# A minibinder on the edge strand of a SiaC family domain

The binder covers the N-terminal edge strand of its target, the neighbouring face of the β-sheet and part of a helix alongside. The target is a SiaC family regulatory phosphoprotein domain-containing protein from Microscilla, possibly just one domain of it, and the binder has 65 residues. All structures and binding outcomes here are predicted, and none is measured.

Target: MHLFIPQGDFSPAIYWDYTIIRLDIRGESTMENPQDFYAHLIDLLQPSLAANPCKKLELNLDLSYLNTGSQKSLYELFEFFIDQGLDAYINWWVDDAEDDYELQAIGDYTCDFPAFRVRVLQRA

Starting binder: SIDFEEVEKKAGGLNVFVFVADDKDVAVVRSEEDKDNPEKVTEEAKKQYYEFVKDLEERDKEENQ

Computed backbone of the complex, before any changes:
């Protein structure tokens, strides 16, 4: 079953395609308590991941702003993917693909998760 | 026409309803406070879903070169 979580005032939209193991996260993540949102997301994903022998994940991250708690929750989401044995291929959307600040922030994640393959893509 | 069915799942109290879009079953998560206005939430969610998928398909064309 495909999953869609609509964008909220402070939460991103989520699109999940279990048939090809694709996750899209888009928008701003400025929730006061982002841990609850991302923990619920993990709970929703877990049954279809556990049942699927394919361990390749396509992840599309189009997060225009992450508050500090959401940054931590994104780290925890990546740890969940590792714990599931997923081979993650990440398309990371940014406003400016030559902005050192955005690239450094992405680099912090790729440094801690070297098994993930990351492409940086620029928003139109 | 779009069919839907409300199915509650254990996900921290979130309600999930299902509709059919493009021959796919799509589960849409809604908050507990939206439970009192299910038709409005359903129509808003369908609109967001179609707009999201349209934009997603456009992006896939651009990156699959």
């Amino acid at each position: 079953m495909h999953l869609f979580i609509p964008q909220g005032d402070f939460s991103p939209a989520i699109y999940w395609d279990y048939t090809i193991i694709r996750l899209d996260i888009r928008g701003e993540s400025t929730m006061e308590n982002p841990q609850d949102f991302y923990a619920h997301l993990i709970d929703l994903l877990q049954p279809s991941l556990a049942a699927n022998p394919c361990k390749k994940l396509e992840l599309n991250l189009d997060l225009s702003y992450l508050n500090t708690g959401s940054q931590k929750s994104l780290y925890e989401l990546f740890e969940f993917f590792i714990d599931q044995g997923l081979d993650a291929y990440i398309n990371w959307w940014v406003d400016d693909a030559e902005d050192d600040y955005e690239l450094q922030a992405i680099g912090d994640y790729t440094c801690d998760f070297p098994a993930f393959r990351v492409r940086v893509l620029q928003r139109a | 026409s779009i069919d839907f069915e409300e199915v509650e799942k254990k996900a921290g109290g979130l309600n999930v309803f299902v509709f059919v879009a493009d021959d796919k079953d799509v589960a849409v998560v809604r908050s507990e406070e939206d439970k009192d206005n299910p038709e409005k939430v359903t129509e808003e969610a369908k609109k967001q879903y179609y707009e999201f998928v349209k934009d997603l398909e456009e992006r896939d064309k651009e990156e699959n070169q």

The binder's second strand pairs with the target through backbone hydrogen bonds to target His2 and Phe4. Its second helix lies across the sheet, from target Phe4 and Tyr15 to a charged patch around Arg22 and Arg26, while its first helix sits near target His40 and Leu44. Each mutant is compared with its parent, the best design up to that point.

## The two helices and the charged patch

Binder Ala11, in the first helix, only grazes target His40 and Leu44. A11Y is predicted to yield a binder equivalent to the parent, and is not kept. The tyrosine reaches target Leu3 and Leu44, but binder Val18 loses touch with target Met1, so the gain and loss may cancel.

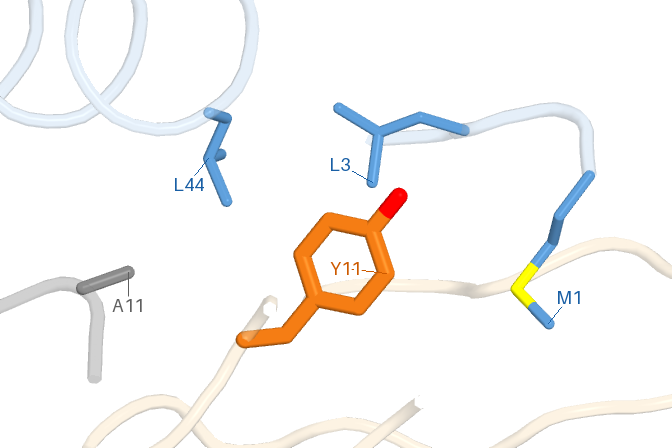
A11Y and target Met1, Leu3 and Leu44, with the old binder laid onto the new pose, the old side chain gray, the new one orange and target residues blue. Here and below, any dashes link polar atoms that lie close in one sampled model; only those that persist from model to model count as bonds in the text.

Binder Arg59, in the second helix, forms a salt bridge with target Asp62 and rests against Trp93, despite the like charge of target Arg26 nearby. With R59Y engineered in, the target is expected to find the binder a looser partner. The mutant cannot be placed with confidence, so there are no new contacts to read. Losing the salt bridge plausibly costs more than relieving the repulsion gains.

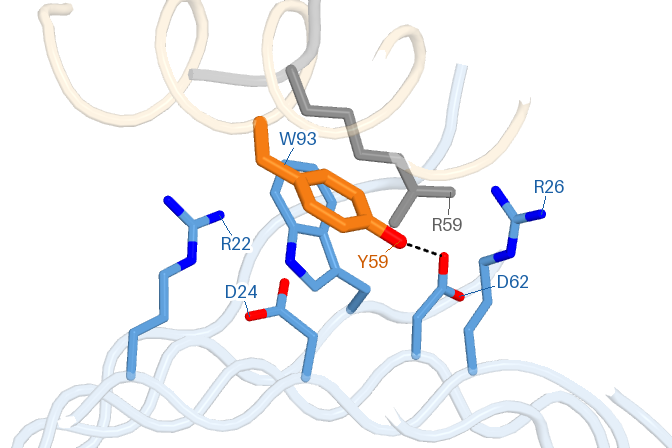
R59Y with target Arg26, Asp62 and Trp93.

Binder Asp60 pairs with target Arg22 but also lies close to the target's acidic Glu58. The predicted outcome of D60N is no real change in binding, and the parent stays. Asparagine still hydrogen-bonds to Arg22, apparently trading a salt bridge for freedom from repulsion.

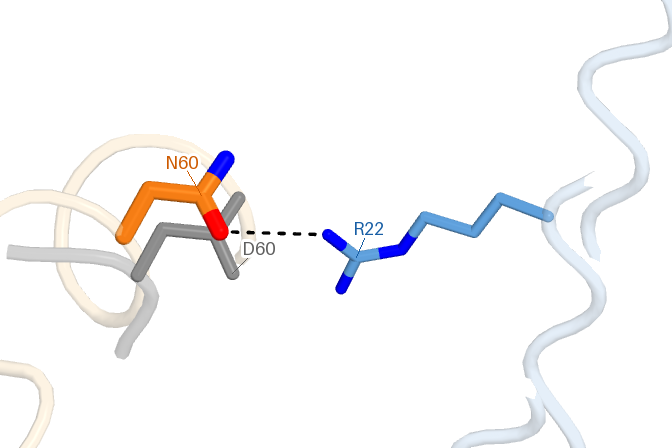
D60N with target Arg22.

V18A+V28S+R59Y changes three binder contacts: Val18 with target Met1, Val28 with target Pro6, and Arg59 with target Asp62 and Trp93. This mutant is modelled as binding more loosely. Again no reliable pose emerges. Since R59Y is unfavourable alone, we learn little about the two valines.

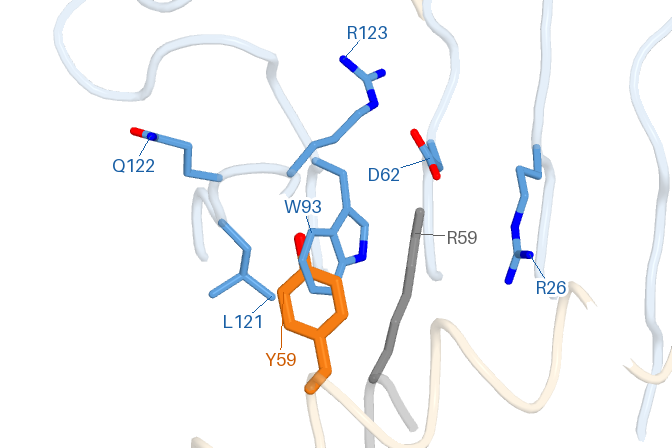
R59Y in the triple mutant, laid onto the parent's pose, with target Arg26, Asp62 and Trp93.

Binder Asp55 lies against target Arg26 and forms a salt bridge with it. After D55E, the computed grip stays as it was, and the parent is retained. Glutamate preserves the bridge, though its longer side chain approaches the like charge of target Asp62. Either acid seems to serve.

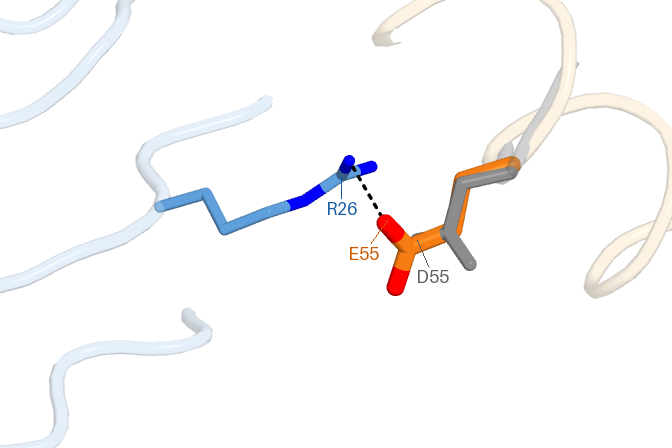
D55E with target Arg26.

## The paired strands and the target's N-terminus

Binder Val29 hydrogen-bonds through its backbone to target Phe4 and touches Ile5. V29I is predicted to give a binder on a par with the parent, which stays. Isoleucine keeps these contacts and extends to target Leu44. Both residues are β-branched and suit a strand, and the extra methyl group seems to add little.

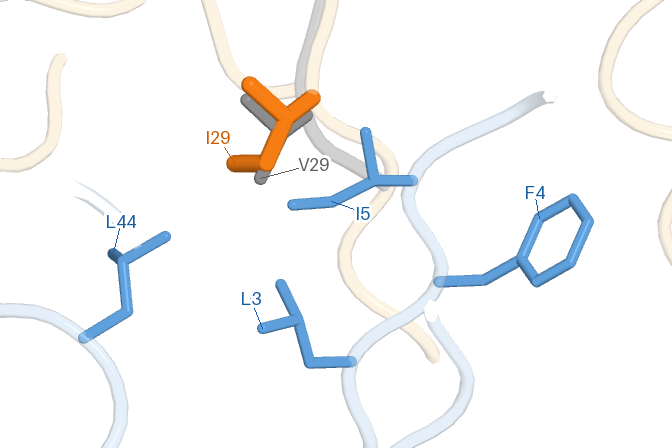
V29I with target Phe4, Ile5 and Leu44.

Binder Val18, in the first strand, touches target Met1. With V18R, the target is expected to find a tighter partner, and this mutant becomes the parent. Arginine also lies against Met1, presumably using the aliphatic part of its side chain. The main differences are elsewhere: binder Ser1 meets target Tyr18, and binder Ile2 makes a backbone hydrogen bond with target Met1 and touches Pro47, while binder Val29 leaves target Ile5. The benefit may therefore come indirectly, from seating the binder's N-terminus.

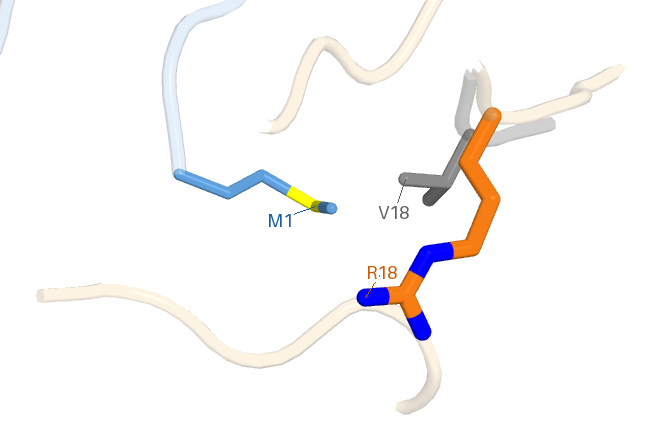
V18R with target Met1.

S1I+R18Y+L56V replaces binder Ser1, which touches target Tyr18, binder Arg18, against target Met1, and binder Leu56, against target Tyr15 and Arg22. The predicted outcome is a large loss of binding. The new Tyr18 still reaches Met1, but Ile1 has no stable contact and Val56 only brushes target Arg22, Asp24 and Arg26. Binder Ile2 and Phe4 also release Met1. Both a detached N-terminus and poorer packing on the sheet could contribute.

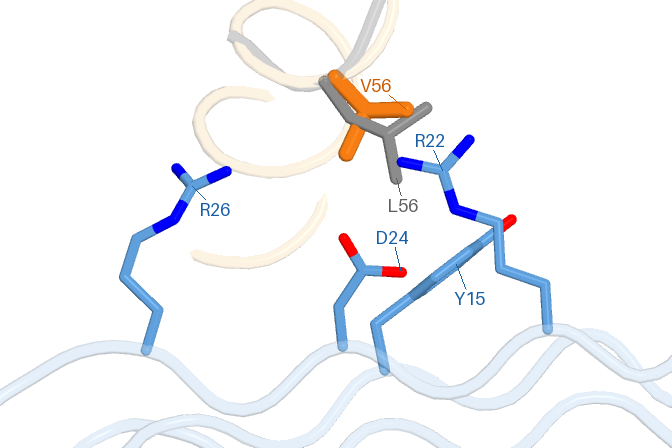
L56V in the triple mutant, with target Tyr15, Arg22, Asp24 and Arg26.

Binder Ala27 sits in the paired strand, touching target Met1 and making backbone hydrogen bonds to His2 and Phe4. The A27M mutant is modelled as binding more loosely. Methionine keeps all these contacts, yet binder Ser1 and Ile2 lose their hold on target Tyr18, Met1 and Pro47. The larger side chain may crowd the space where the binder's N-terminus settles.

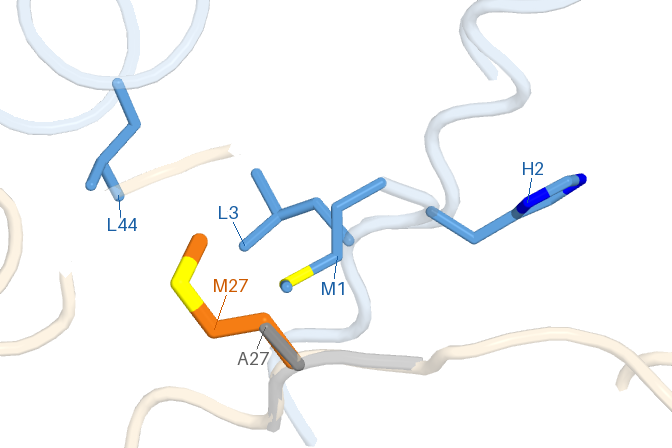
A27M with target Met1, His2, Leu3 and Leu44.

Binder Lys24, at the start of that strand, lies against target His2. K24I loosens the predicted grip. Isoleucine still touches His2, and binder Val26 gains target Phe4, but the same N-terminal contacts disappear. A long, positively charged side chain may suit this position better than a branched hydrocarbon.

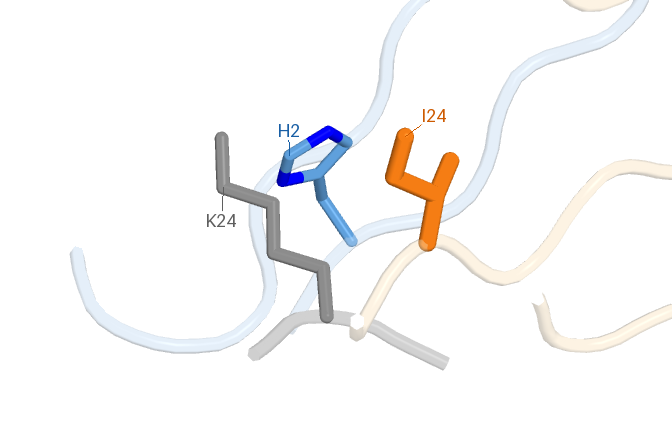
K24I with target His2, the old binder laid onto the new pose.

## The sheet face and the flanking helix

Binder Tyr49 lies against the target's aromatic Phe4 and Tyr15. Y49L is predicted to yield a looser binder. Leucine reaches both rings, and binder Val28, Val29 and Leu56 pick up contacts, but binder Ser1 leaves target Tyr18, and binder Ile2 and Phe4 lose contacts with target Met1. A broad ring probably fills this site better, and replacing it may shift the whole binder.

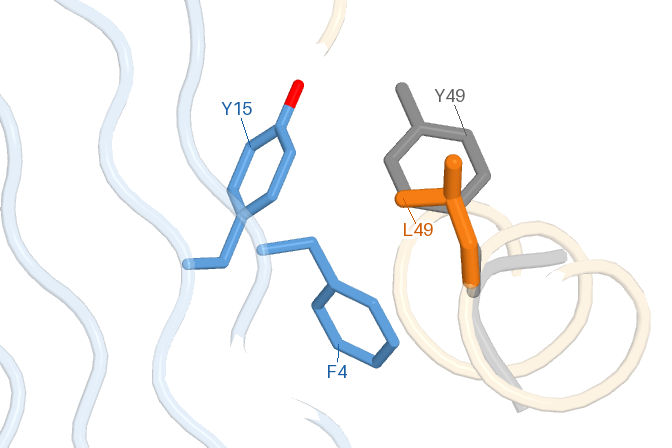
Y49L with target Phe4 and Tyr15.

A11Y is now made in the Arg18 parent, where binder Ala11 again only skims target His40 and Leu44. Here the target is expected to find the mutant a tighter partner, and it becomes the parent. The tyrosine lightly touches target Ile5, Phe37, His40, Leu41 and Leu44. Binder Ile2 moves from target Pro47 to Trp16 and Leu44, and the backbone of binder Ser1 hydrogen-bonds to target Ser48, while binder Glu6 and Lys10 give up contacts with the target helix.

The only difference from the earlier A11Y mutant is Arg18. The ring seems to help once the N-terminus is engaged, so a substitution that is neutral in one background can be useful in another.

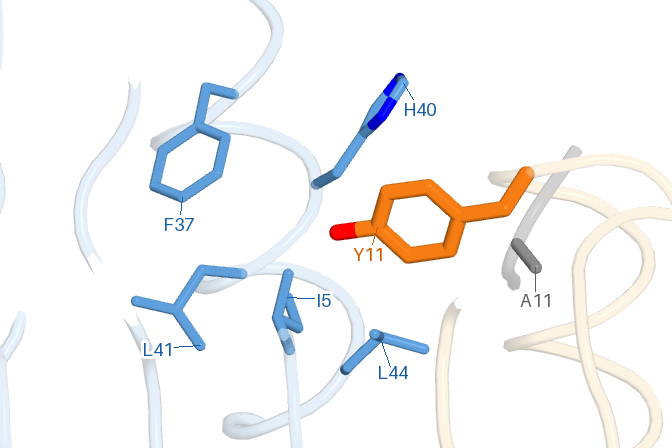
A11Y with target Ile5, Phe37, His40, Leu41 and Leu44.

R18V+D25A+L56M alters binder Arg18 and Asp25, both against target Met1, and binder Leu56, against target Tyr15 and Arg22. Asp25 also has a backbone hydrogen bond to target His2. The predicted outcome is a large loss of binding. Ala25 and Met56 keep their predecessors' contacts, but Val18 has no lasting one, and binder Ser1 loses target Met1, Tyr18 and Ser48. Undoing V18R is a reasonable suspect, although the other substitutions may share the cost.

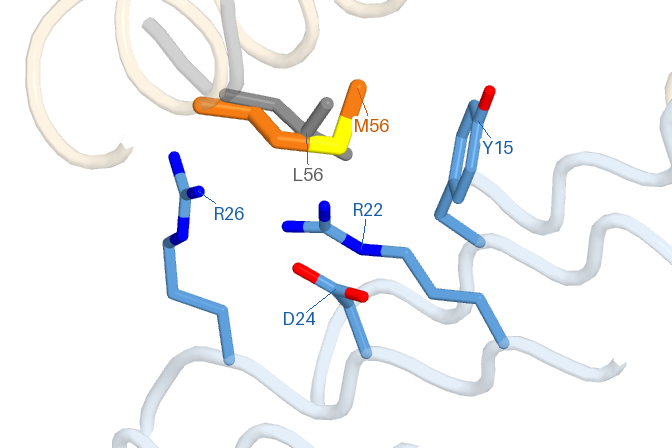
L56M in the triple mutant, with target Tyr15, Arg22, Asp24 and Arg26.

## The margins of the interface

Binder Glu39, in the second helix, has no persistent contact with the target. The E39D mutant is modelled as binding just like the parent, which stays. Aspartate keeps the charge and is likewise out of contact, so there is little reason for a difference.

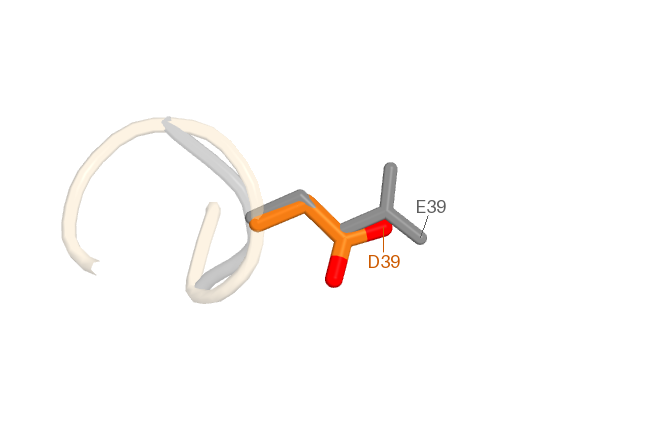
E39D, with no target residue close enough to be drawn.

I2M+K24R+E63L spans the binder. Its Ile2 has a backbone hydrogen bond to target Met1 and touches Met1, Trp16, Leu44 and Leu45. Its Lys24 touches target His2 and, in this parent, hydrogen-bonds to target Tyr15, while its Glu63 forms a salt bridge with target Arg119. The predicted grip tightens, and all three substitutions pass into the new parent.

Binder Met2 keeps the bond to Met1, nestles among target Leu3, Trp16 and Leu44, and takes over from Ser1 the backbone hydrogen bond to target Ser48. Binder Arg24 stays against His2 without the bond to Tyr15, and Leu63 trades the salt bridge for nonpolar contact with target Arg119 and Leu121. Binder Tyr11 also settles more firmly against target His40 and Leu44. Better hydrophobic packing at both ends is a plausible explanation, but no single substitution can be credited.

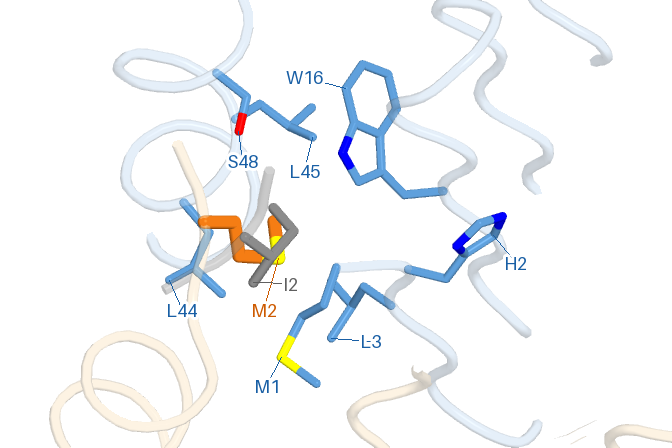
I2M in the triple mutant, with target Met1, Leu3, Trp16, Leu44 and Ser48.

Binder Leu14, in a loop, touches target His40 in the starting design but has no consistent contact in this parent. L14F is predicted to yield a looser binder. Phenylalanine finds no partner either, while binder Lys10 loses contact with His40 and binder Glu33 moves away from the like charge of target Asp9. The ring may disturb the first helix, but the contacts do not really explain the result.

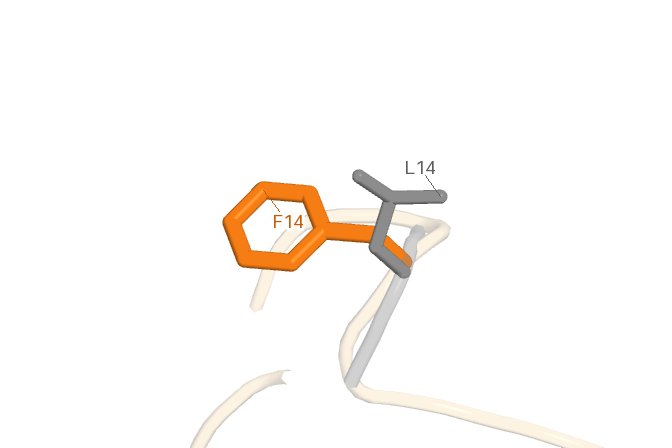
L14F, with no target residue near enough to be shown.

## Around the target's His2 and Phe4

Binder Arg24 rests against target His2. With R24E engineered in, the target is expected to find a much looser partner. Glutamate still touches His2, but binder Met2 loses its hydrogen bonds to target Met1 and Ser48 and its contact with Leu44, meeting target Tyr18 instead. Taken with K24I, this suggests a preference for positive charge here, though no salt bridge accounts for it.

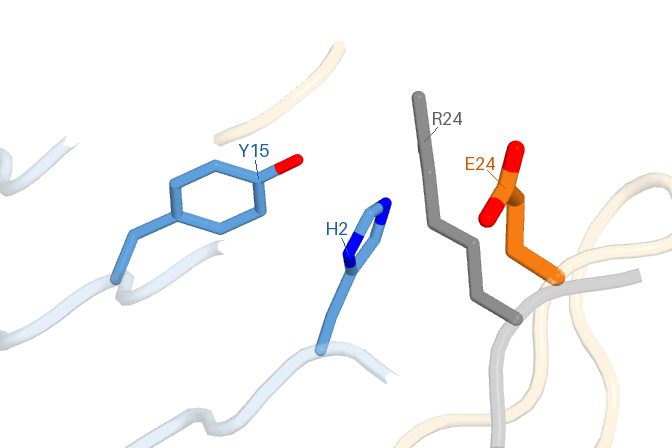
R24E with target His2 and Tyr15.

Binder Gln48 touches target Phe4 and Pro6 and hydrogen-bonds to the backbone of Gln7. The predicted outcome of Q48A is no real change in binding, and the parent is retained. Alanine keeps only the Phe4 contact, and binder Val28 also leaves Pro6. The hydrogen bond may be worth little because water can replace it, and alanine suits a helix well.

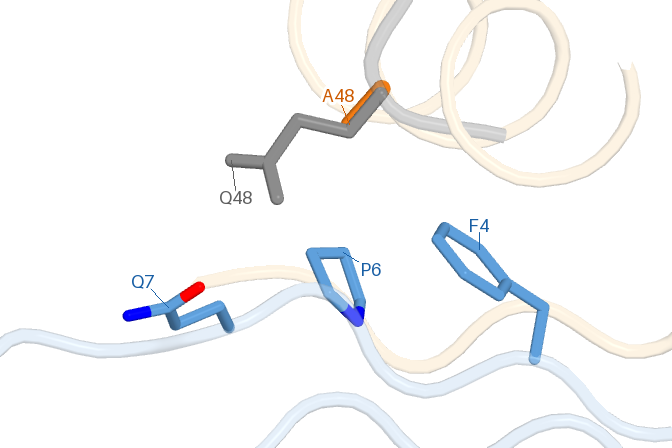
Q48A with target Phe4, Pro6 and Gln7.

Binder Tyr49 still lies against target Phe4 and Tyr15. The Y49N mutant is modelled as binding far more loosely. Asparagine touches Phe4 and hydrogen-bonds to target His2 but no longer reaches Tyr15. Binder Met2 also loses its links to target Met1 and Leu3, and new contacts near target Pro6, Gln7 and Pro47 do not compensate. As with Y49L, removing the ring seems to unsettle the wider interface, and a small polar residue is a poor match for this aromatic surface.

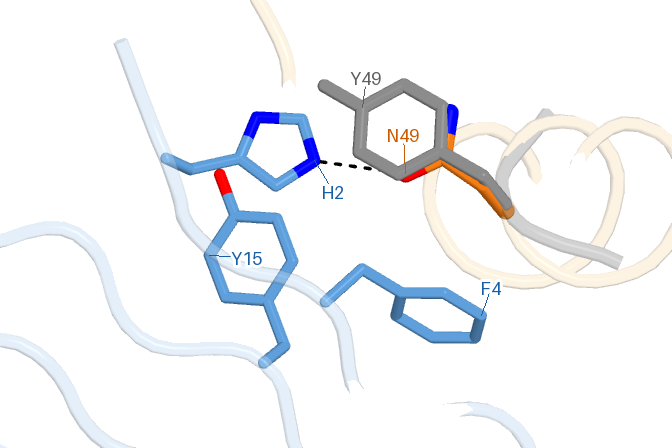
Y49N with target His2, Phe4 and Tyr15.

## What the target wants from a binder

The best design carries I2M+A11Y+V18R+K24R+E63L. It is predicted to bind far better than the starting design, with a confidently modelled interface.

Final binder: SMDFEEVEKKYGGLNVFRFVADDRDVAVVRSEEDKDNPEKVTEEAKKQYYEFVKDLEERDKELNQ

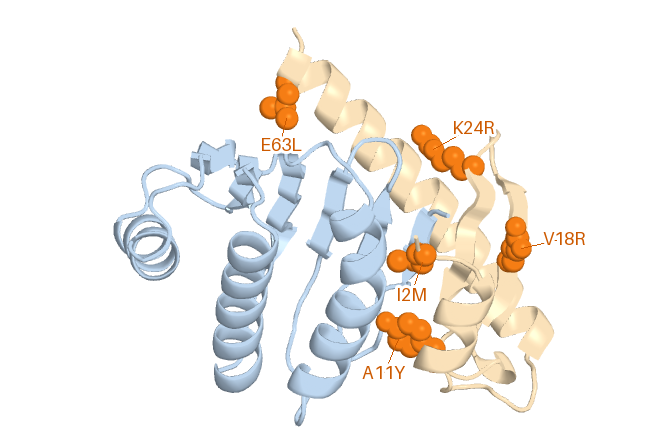
The final complex, with the target pale blue, the binder pale orange and the side chains that differ from the start as orange spheres.

The predictions favor a binder that pairs with the target's edge strand through positions 25, 27 and 29, with a small side chain at 27 and a β-branched one at 29. They favor arginine at 18 and, in its company, tyrosine at 11 against the target helix. A hydrophobic residue at binder position 2 tucks against target Trp16 and Leu44, and position 24 does best with lysine or arginine.

On the sheet, the predictions favor binder Tyr49 against target Phe4 and Tyr15, and Arg59 beside target Asp62 and Trp93. Binder Phe52 and Val53 also cover this face but are untested, and Leu56 is varied only alongside other substitutions. There is latitude for either acid at binder position 55, asparagine at 60, alanine at 48 and, in the combination tried, leucine at 63.

The changes to avoid are loss of the ring at binder position 49, an acid or isoleucine at 24, tyrosine at 59, and added bulk at 27 or 14. Many mutants predicted to bind more weakly keep their local contacts while the binder's N-terminus slips, so it pays to inspect that end after any substitution, however distant.